The site on this target, an exonuclease domain-containing protein from Sphingomonadaceae, posed a mixed chemical problem. A cluster of carboxylates, costly to strip of water without a countercharge, lay between a partly greasy loop and a hydrophobic helical face edged with basic residues. All structures and binding effects described here were computed, and none was measured.

Target sequence: MSCPALIDFEASCLPEYGQSYPIEVAVARIDGSNRAWLIRPAEAWRYWDWSDEAEKLHGITQQMLDDEGLPPEQVLAEMAEFVAGCPVYADADLDQYWLEVLCQATGTRLPFPVHYLGEYLKEGGYTRPQVVAALEEAKRRLPKEHLAREDAKRLAMVVRLLVDGEVG

Starting minibinder, 78 residues: MPRVDDDVEYLLVFAGARYPEVAETFEELVESGELADLSFDGKVLSFLDEDGRELAAVKVFPHDKRVRRLVYKLRRNR

Structure prediction before any mutation:
């Protein structure tokens, strides 16, 4: 059964402000399953850029990546297995970019494309008020941590609420 | 004035969920017809008129990718 998956990356910085690499990724499906991975920086990224201001947003330190992060090739393999051919969406376009940075560091092919969640919502005929209502409810149920897992789970909840017809 | 299509509408939902002032300011300036462009320096989202003058500015968390995508999509719709 194909079940939409939502992906969220955290990164060292935005690419407009330096050489940007992924530091965390999470995937959540609308059936409630989810996984998250901290990414041990690849050697190629050793002197790439790190924003202390972005760190205040995501809360991930370079020490955490060194201590708890998994090698990029392991993250890619486990993520691809977890996605298992489901279509993958994100609420921004840089998630595709960071997936590509991860793949380039490991010499692997892109395991799946990342599509913009707005495309899914548009094709499903959901109106802005319906999406806002679903998002507000998802925020109430999953009130946050600026971490990839919570953001991905919240987006999956939005899609689930819309699919279940709670807002339409 | 840039075109506000369905894609921009969804971007406003995601950015506005984190930054209600962004959505409110965007809607006000679109309604008034004054909004011509956005600029994002990584911390501050600036709303600009057709001469590039700042109509409003909203602080957001640094490097928010949802705000960045909103700016880029709006520019492509110009």
């Amino acid at each position: 059964m194909s079940c939409p998956a939502l992906i969220d990356f955290e990164a060292s910085c935005l690419p407009e402000y330096g050489q940007s690499y992924p530091i965390e990724v999470a995937v959540a499906r609308i059936d409630g399953s989810n996984r998250a991975w901290l990414i041990r920086p690849a050697e190629a990224w050793r002197y790439w850029d790190w924003s202390d201001e972005a760190e205040k947003l995501h809360g991930i330190t370079q020490q955490m990546l060194d201590d708890e992060g998994l090698p990029p090739e392991q993250v890619l393999a486990e993520m691809a297995e977890f996605v298992a051919g489901c279509p993958v969406y994100a609420d921004a376009d840089l998630d595709q970019y960071w997936l590509e940075v991860l793949c380039q560091a490991t010499g692997t092919r892109l395991p799946f494309p990342v599509h913009y969640l707005g495309e899914y919502l548009k094709e499903g005929g959901y109106t802005r008020p319906q999406v806002v209502a679903a998002l507000e409810e998802a925020k109430r149920r999953l009130p946050k941590e600026h971490l990839a897992r919570e953001d991905a789970k919240r987006l999956a909840m939005v899609v689930r609420l819309l699919v279940d017809g709670e807002v339409g | 004035m840039p075109r506000v299509d369905d894609d921009v509408e969804y971007l406003l939902v995601f950015a506005g969920a984190r930054y209600p002032e962004v959505a409110e300011t965007f809607e006000e300036l679109v309604e008034s017809g004054e909004l011509a462009d956005l600029s994002f320096d990584g911390k501050v989202l600036s709303f600009l008129d057709e001469d590039g003058r700042e109509l409003a500015a909203v602080k957001v968390f640094p490097h928010d990718k949802r705000v960045r995508r909103l700016v880029y999509k709006l520019r492509r719709n110009r």

The binder laid helix 1 along the hydrophobic face and turned helix 3 toward the acids. Each round's changes were made on the best design so far.

## Round 1: K65W

Binder K65, on helix 3, formed salt bridges with target D8 and D95, hydrogen-bonded to the F9 backbone and lay against A92 and W98. The K65W variant was predicted to bind less tightly than the start and was dropped. It could not be placed reliably, but a bulky, neutral indole presumably left those acids uncompensated.

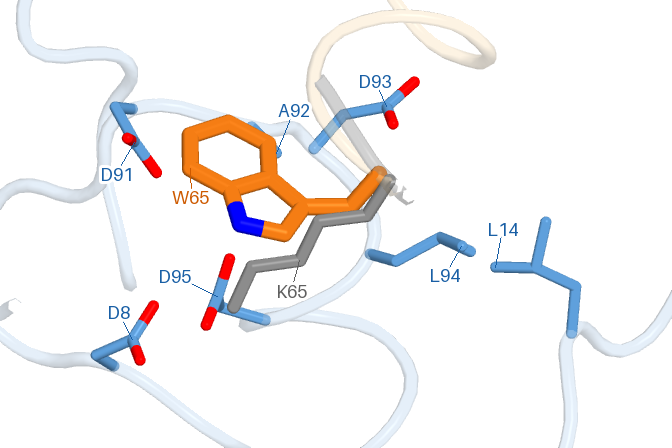
K65W laid onto the earlier pose near target D8, D93 and D95, with the old side chain gray, the new one orange and target residues blue. These views use one predicted model apiece and draw its polar contacts as dashes; a bond that most other predictions lack is treated as absent in the text.

## Round 2: R18P and R69Y

Binder R18, on helix 1, engaged target H146 and D151, while R69, on helix 3, paired with D93 and touched A92 and Y116. Introducing R18P and R69Y lowered the predicted affinity, and neither was kept. No dependable pose emerged. Lost charge pairing or a proline-distorted helix could have been responsible.

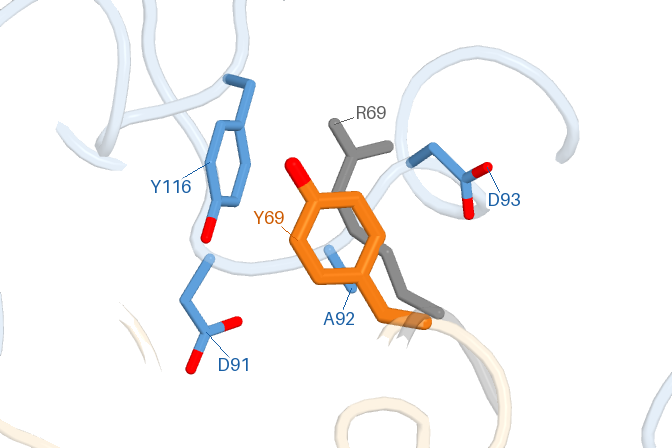
R69Y laid onto the earlier pose beside target A92, D93 and Y116.

## Round 3: K65F and R68K

Binder K65 reached target D8 and D95, and R68, a turn along, bridged E16 and D93 while resting on L14 and L94. With K65F and R68K, the computed binding strength shrank, so the start stayed. The geometry was uncertain. Since R68K preserved its charge, neutralizing position 65 seemed the likelier cost, though the pair did not isolate it.

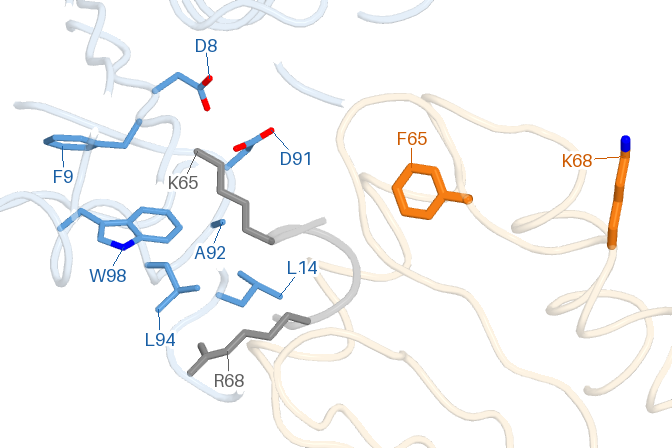
K65F and R68K laid onto the earlier pose among target D8, L14, L94 and W98.

## Round 4: E27R and Y72F

Binder E27, on helix 2, paired with target R128, and Y72, on helix 3, hydrogen-bonded to E16. The prediction for E27R with Y72F was a decline in affinity, and both were discarded. There was no trustworthy model, but one change could have set arginine against arginine, and the other removed a hydroxyl suited to a carboxylate.

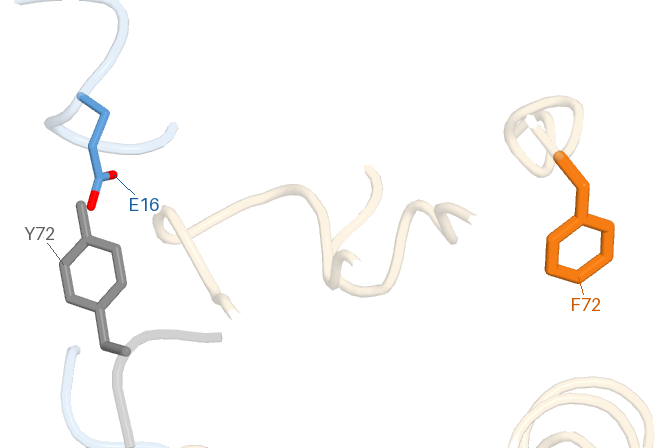
Y72F laid onto the earlier pose next to target E16.

## Round 5: K65R

K65R exchanged the binder's ammonium group between target D8 and D95 for a guanidinium. This variant was expected to bind less tightly than the start and was set aside. Its placement was unresolved, yet charge alone appeared insufficient. Lysine's compact tip probably fitted the acids and the F9 backbone better than a broad, flat group.

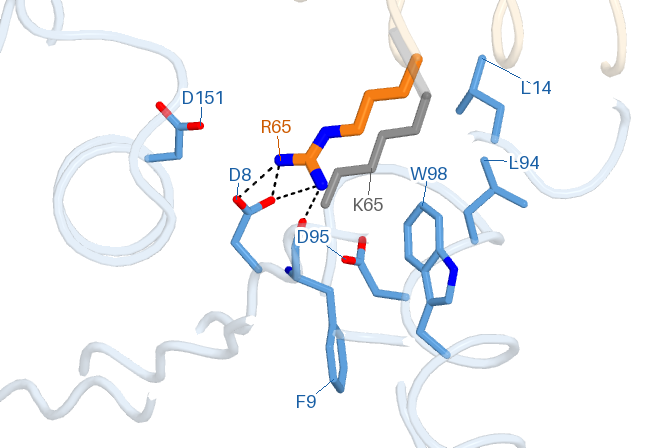
K65R with target D8, F9, D95 and W98.

## Round 6: R68Y

Binder R68 stretched across target L14 and L94 and paired with E16 and D93. Introducing R68Y alone reduced the modelled affinity, so arginine stayed. With no firm pose, one could only suppose that a rigid ring gave up the salt bridges and offered little in exchange.

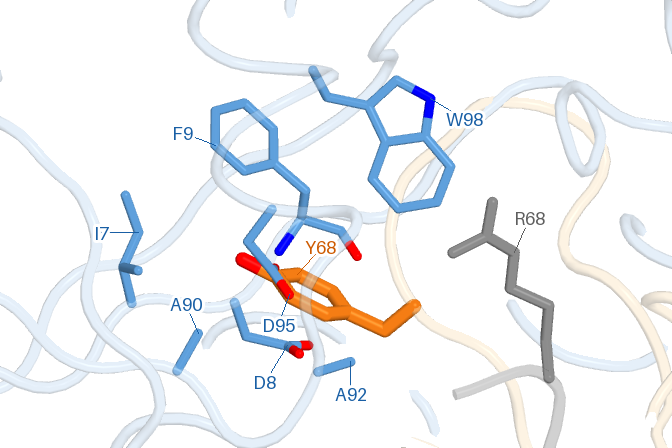
R68Y laid onto the earlier pose, with target D8, A92, D95 and W98.

## Round 7: R68M and Y72R

Binder R68 and Y72 both contacted target E16, by salt bridge and hydrogen bond respectively. With R68M and Y72R, predicted binding grew stronger, and this became the best design so far.

M68 lay against target L14 and E16, while R72 took over the salt bridges to E16 and D93 and the contact with L94. The charge had effectively moved one helical turn, which may explain why losing R68 was tolerated here. Neither change could be credited alone.

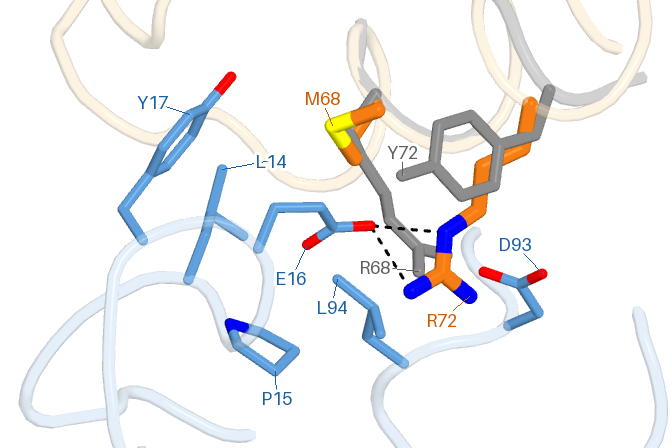
R68M and Y72R with target L14, E16, D93 and L94.

## Round 8: Y10W

Binder Y10, on helix 1, sat among target G118, L121, K122 and V131 and hydrogen-bonded to the Y126 backbone. The computed verdict on Y10W was improved affinity, and it was carried forward.

W10 lost that hydrogen bond but kept L121, K122 and V131 and reached R128, whose salt bridge shifted from binder E27 to E9. The larger ring likely covered this hydrophobic face more fully.

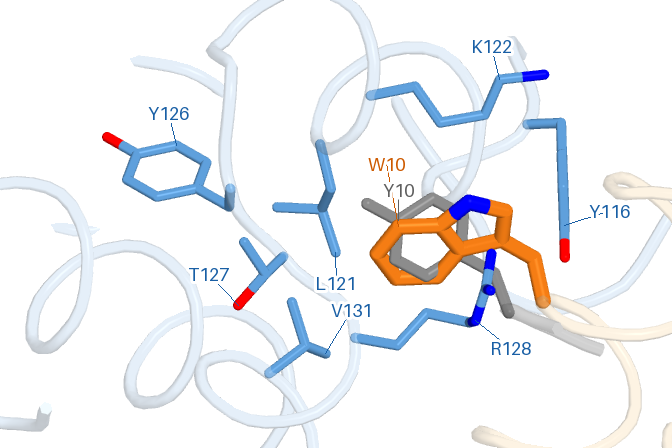
Y10W among target L121, K122, R128 and V131.

## Round 9: K65S and M68R

Binder K65 still held target D8 and D95, and M68 touched L14, E16 and Y17. The variant with K65S and M68R was predicted to bind far less tightly than the best design so far and was dropped. No convincing pose was found. Serine was presumably too short to replace lysine, and a charge restored at 68 apparently could not compensate.

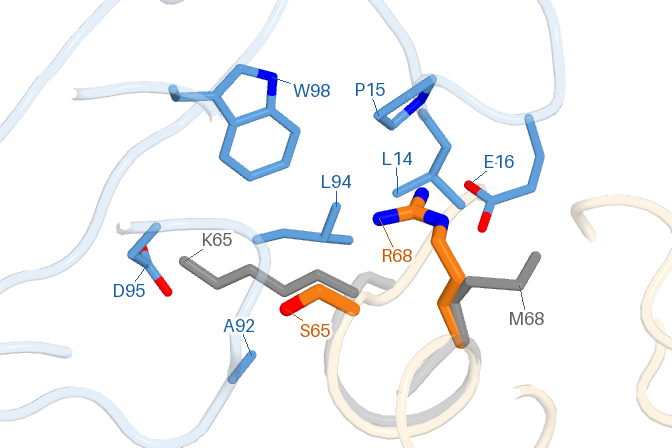
K65S and M68R laid onto the earlier pose near target L14, E16, D95 and W98.

## Round 10: H63R

Binder H63, in a loop, nestled among target C13, L14, Y17 and A54 and hydrogen-bonded to the L14 backbone. Introducing H63R sharply lowered the predicted affinity, so histidine remained.

R63 still touched L14 and Y17 and found a hydrogen bond to S51, but lost C13, A54 and the backbone bond. This niche seemed to suit a compact polar group better than a long, charged one.

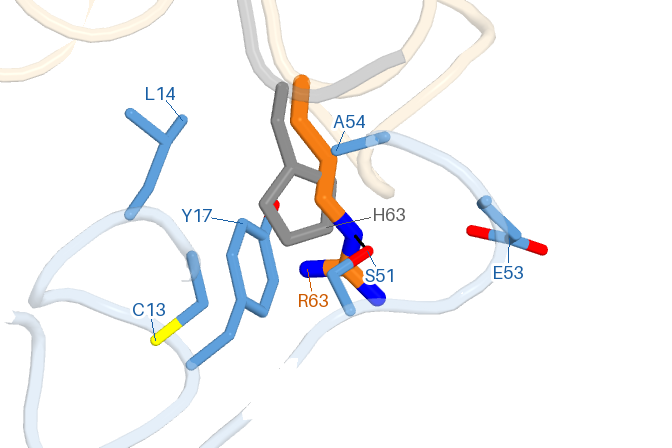
H63R with target C13, L14, Y17, S51 and A54.

## Round 11: K65F

K65F, this time alone, replaced the binder lysine that bridged target D8 and D95 and lay along A92, L94 and W98. Computed binding weakened greatly, and the change was rejected. The ring had no well-defined position, but the result suggested that hydrophobic neighbors could not repay the loss of the countercharge.

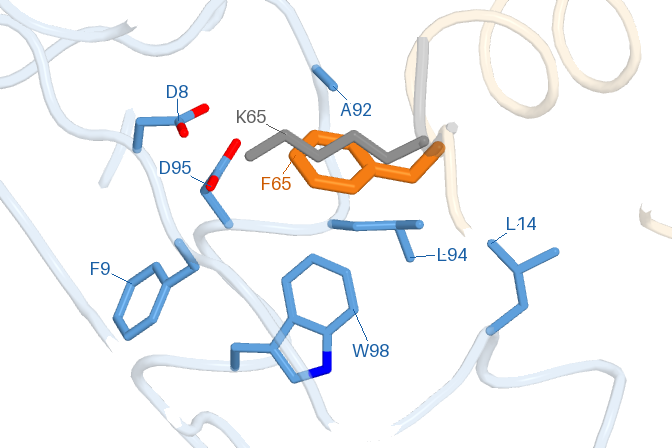
K65F with target D8, L94, D95 and W98.

## Round 12: F61Y

Binder F61, in a loop, rested against target L57 and H146. For F61Y, predicted affinity showed no real departure from the best design so far, which kept its phenylalanine.

Y61 made the same contacts, and its hydroxyl found no target partner. Some contacts elsewhere slipped, including binder E9's salt bridge to R128, but either ring seemed adequate.

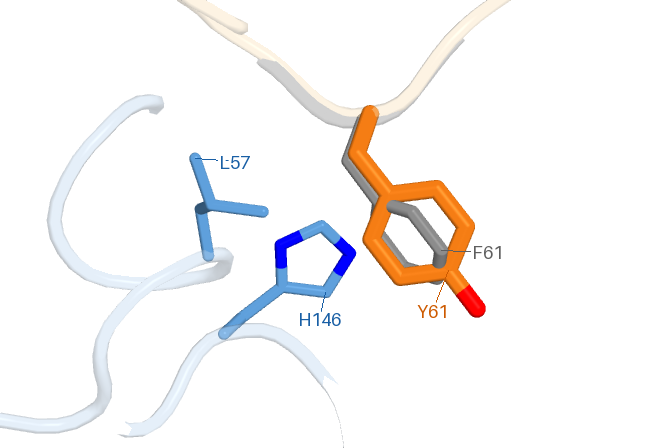
F61Y beside target L57 and H146.

## Round 13: R72D

Binder R72 paired with target E16 and D93 and leaned on L94. The charge-reversed R72D variant was expected to bind more tightly, and it became the best design so far.

D72 made no lasting target contact, so its own interactions did not explain the gain. Elsewhere, binder F14 picked up L121 and R69 picked up L94. Relief of repulsion between binder R69 and R72, a turn apart, was one possibility.

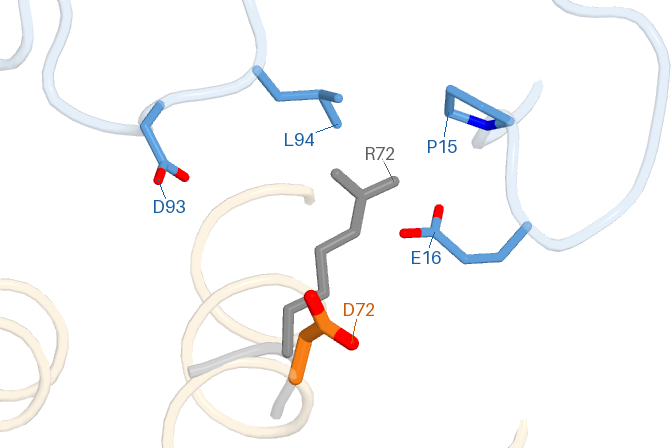
R72D with target E16, D93 and L94.

## Round 14: L11A

Binder L11, on helix 1, pressed against target Y116 and hydrogen-bonded to it through the backbone. Introducing L11A raised the modelled affinity, and alanine was retained.

A11 only grazed Y116, but binder W10 gained a backbone hydrogen bond to that tyrosine and contact with K122, while F14 traded L121 for L135. Trimming the side chain may have let the neighboring aromatics settle better.

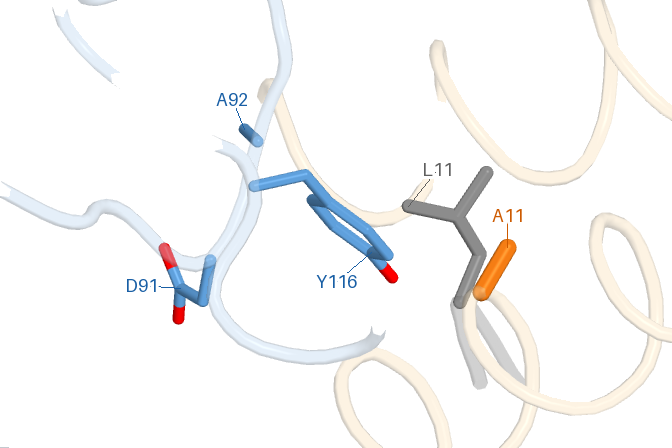
L11A near target D91, A92 and Y116.

## Round 15: H63N and R69S

Binder H63 lay among target C13, L14, Y17 and S51, while R69 paired with D93 and hydrogen-bonded to Y116. With H63N and R69S, predicted binding persisted at about the same strength, and the pair was not adopted.

N63 touched L14 and A54 and hydrogen-bonded to S51, and S69 bonded to the D93 backbone. Small polar residues appeared tolerable at both positions, although opposing effects could have cancelled.

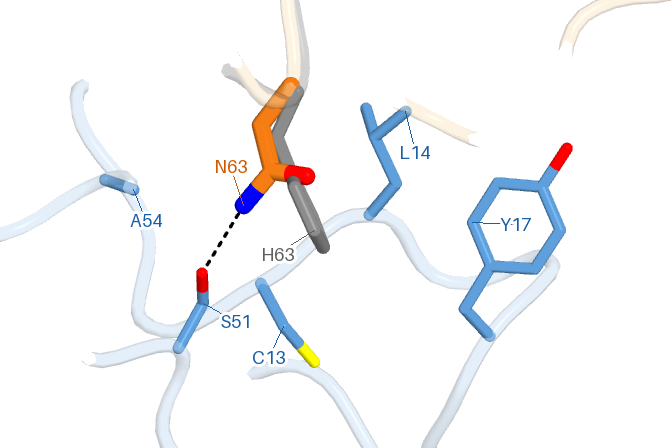
H63N with target L14, Y17, S51 and A54.

## Round 16: R69D and D72R

Binder R69 contacted target A92, D93 and Y116, while D72 sat near the like-charged E16. The prediction for swapping their charges, R69D with D72R, was improved affinity, and both were kept.

R72 regained E16 and L94. D69 touched A92 and hydrogen-bonded to the D93 backbone, despite the nearby carboxylate. Together with round 13, this suggested that opposite charges at 69 and 72 served better than arginine at both, though the changes were not separated.

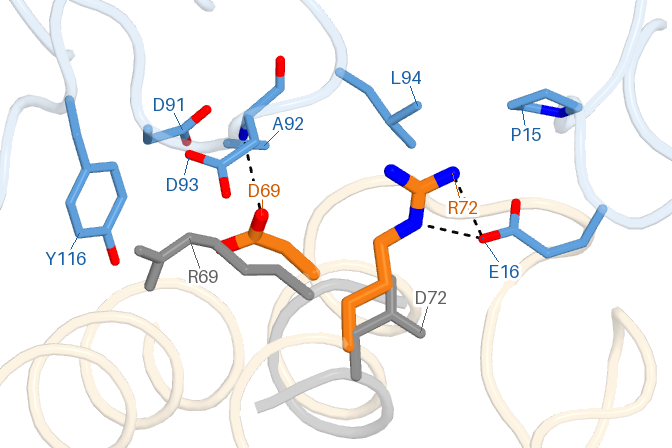
R69D and D72R with target E16, A92, D93 and L94.

## What the predictions favored

The round 16 design was the best overall, with far stronger predicted binding than the start and a confidently modelled interface. It carried Y10W, L11A, R68M, R69D and Y72R.

Final sequence: MPRVDDDVEWALVFAGARYPEVAETFEELVESGELADLSFDGKVLSFLDEDGRELAAVKVFPHDKRVMDLVRKLRRNR

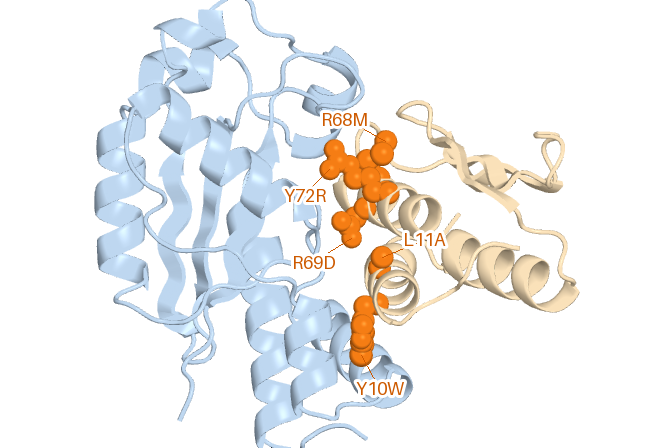
The final complex, with the target pale blue, the binder pale orange and side chains that differ from the start as orange spheres.

At the acidic cluster, the predictions most clearly favored lysine at binder position 65, facing target D8 and D95. Binder R66 and R18 supplied further countercharge, though neither was tested alone. On the hydrophobic face they favored a large aromatic at 10 and a small neighbor at 11, alongside the unvaried V13 and F14. The binder's loop did well with phenylalanine or tyrosine at 61 and a compact polar residue at 63.

Along helix 3, the preference was for a combination: flexible, nonpolar methionine at 68 against target L14, aspartate at 69, and arginine at 72 reaching E16, with binder K73 and R76 pairing with D93. The predictions argued against replacing K65, even with arginine, against arginine at 63 or tyrosine at 68, and against assuming that every added salt bridge would help on this acidic surface.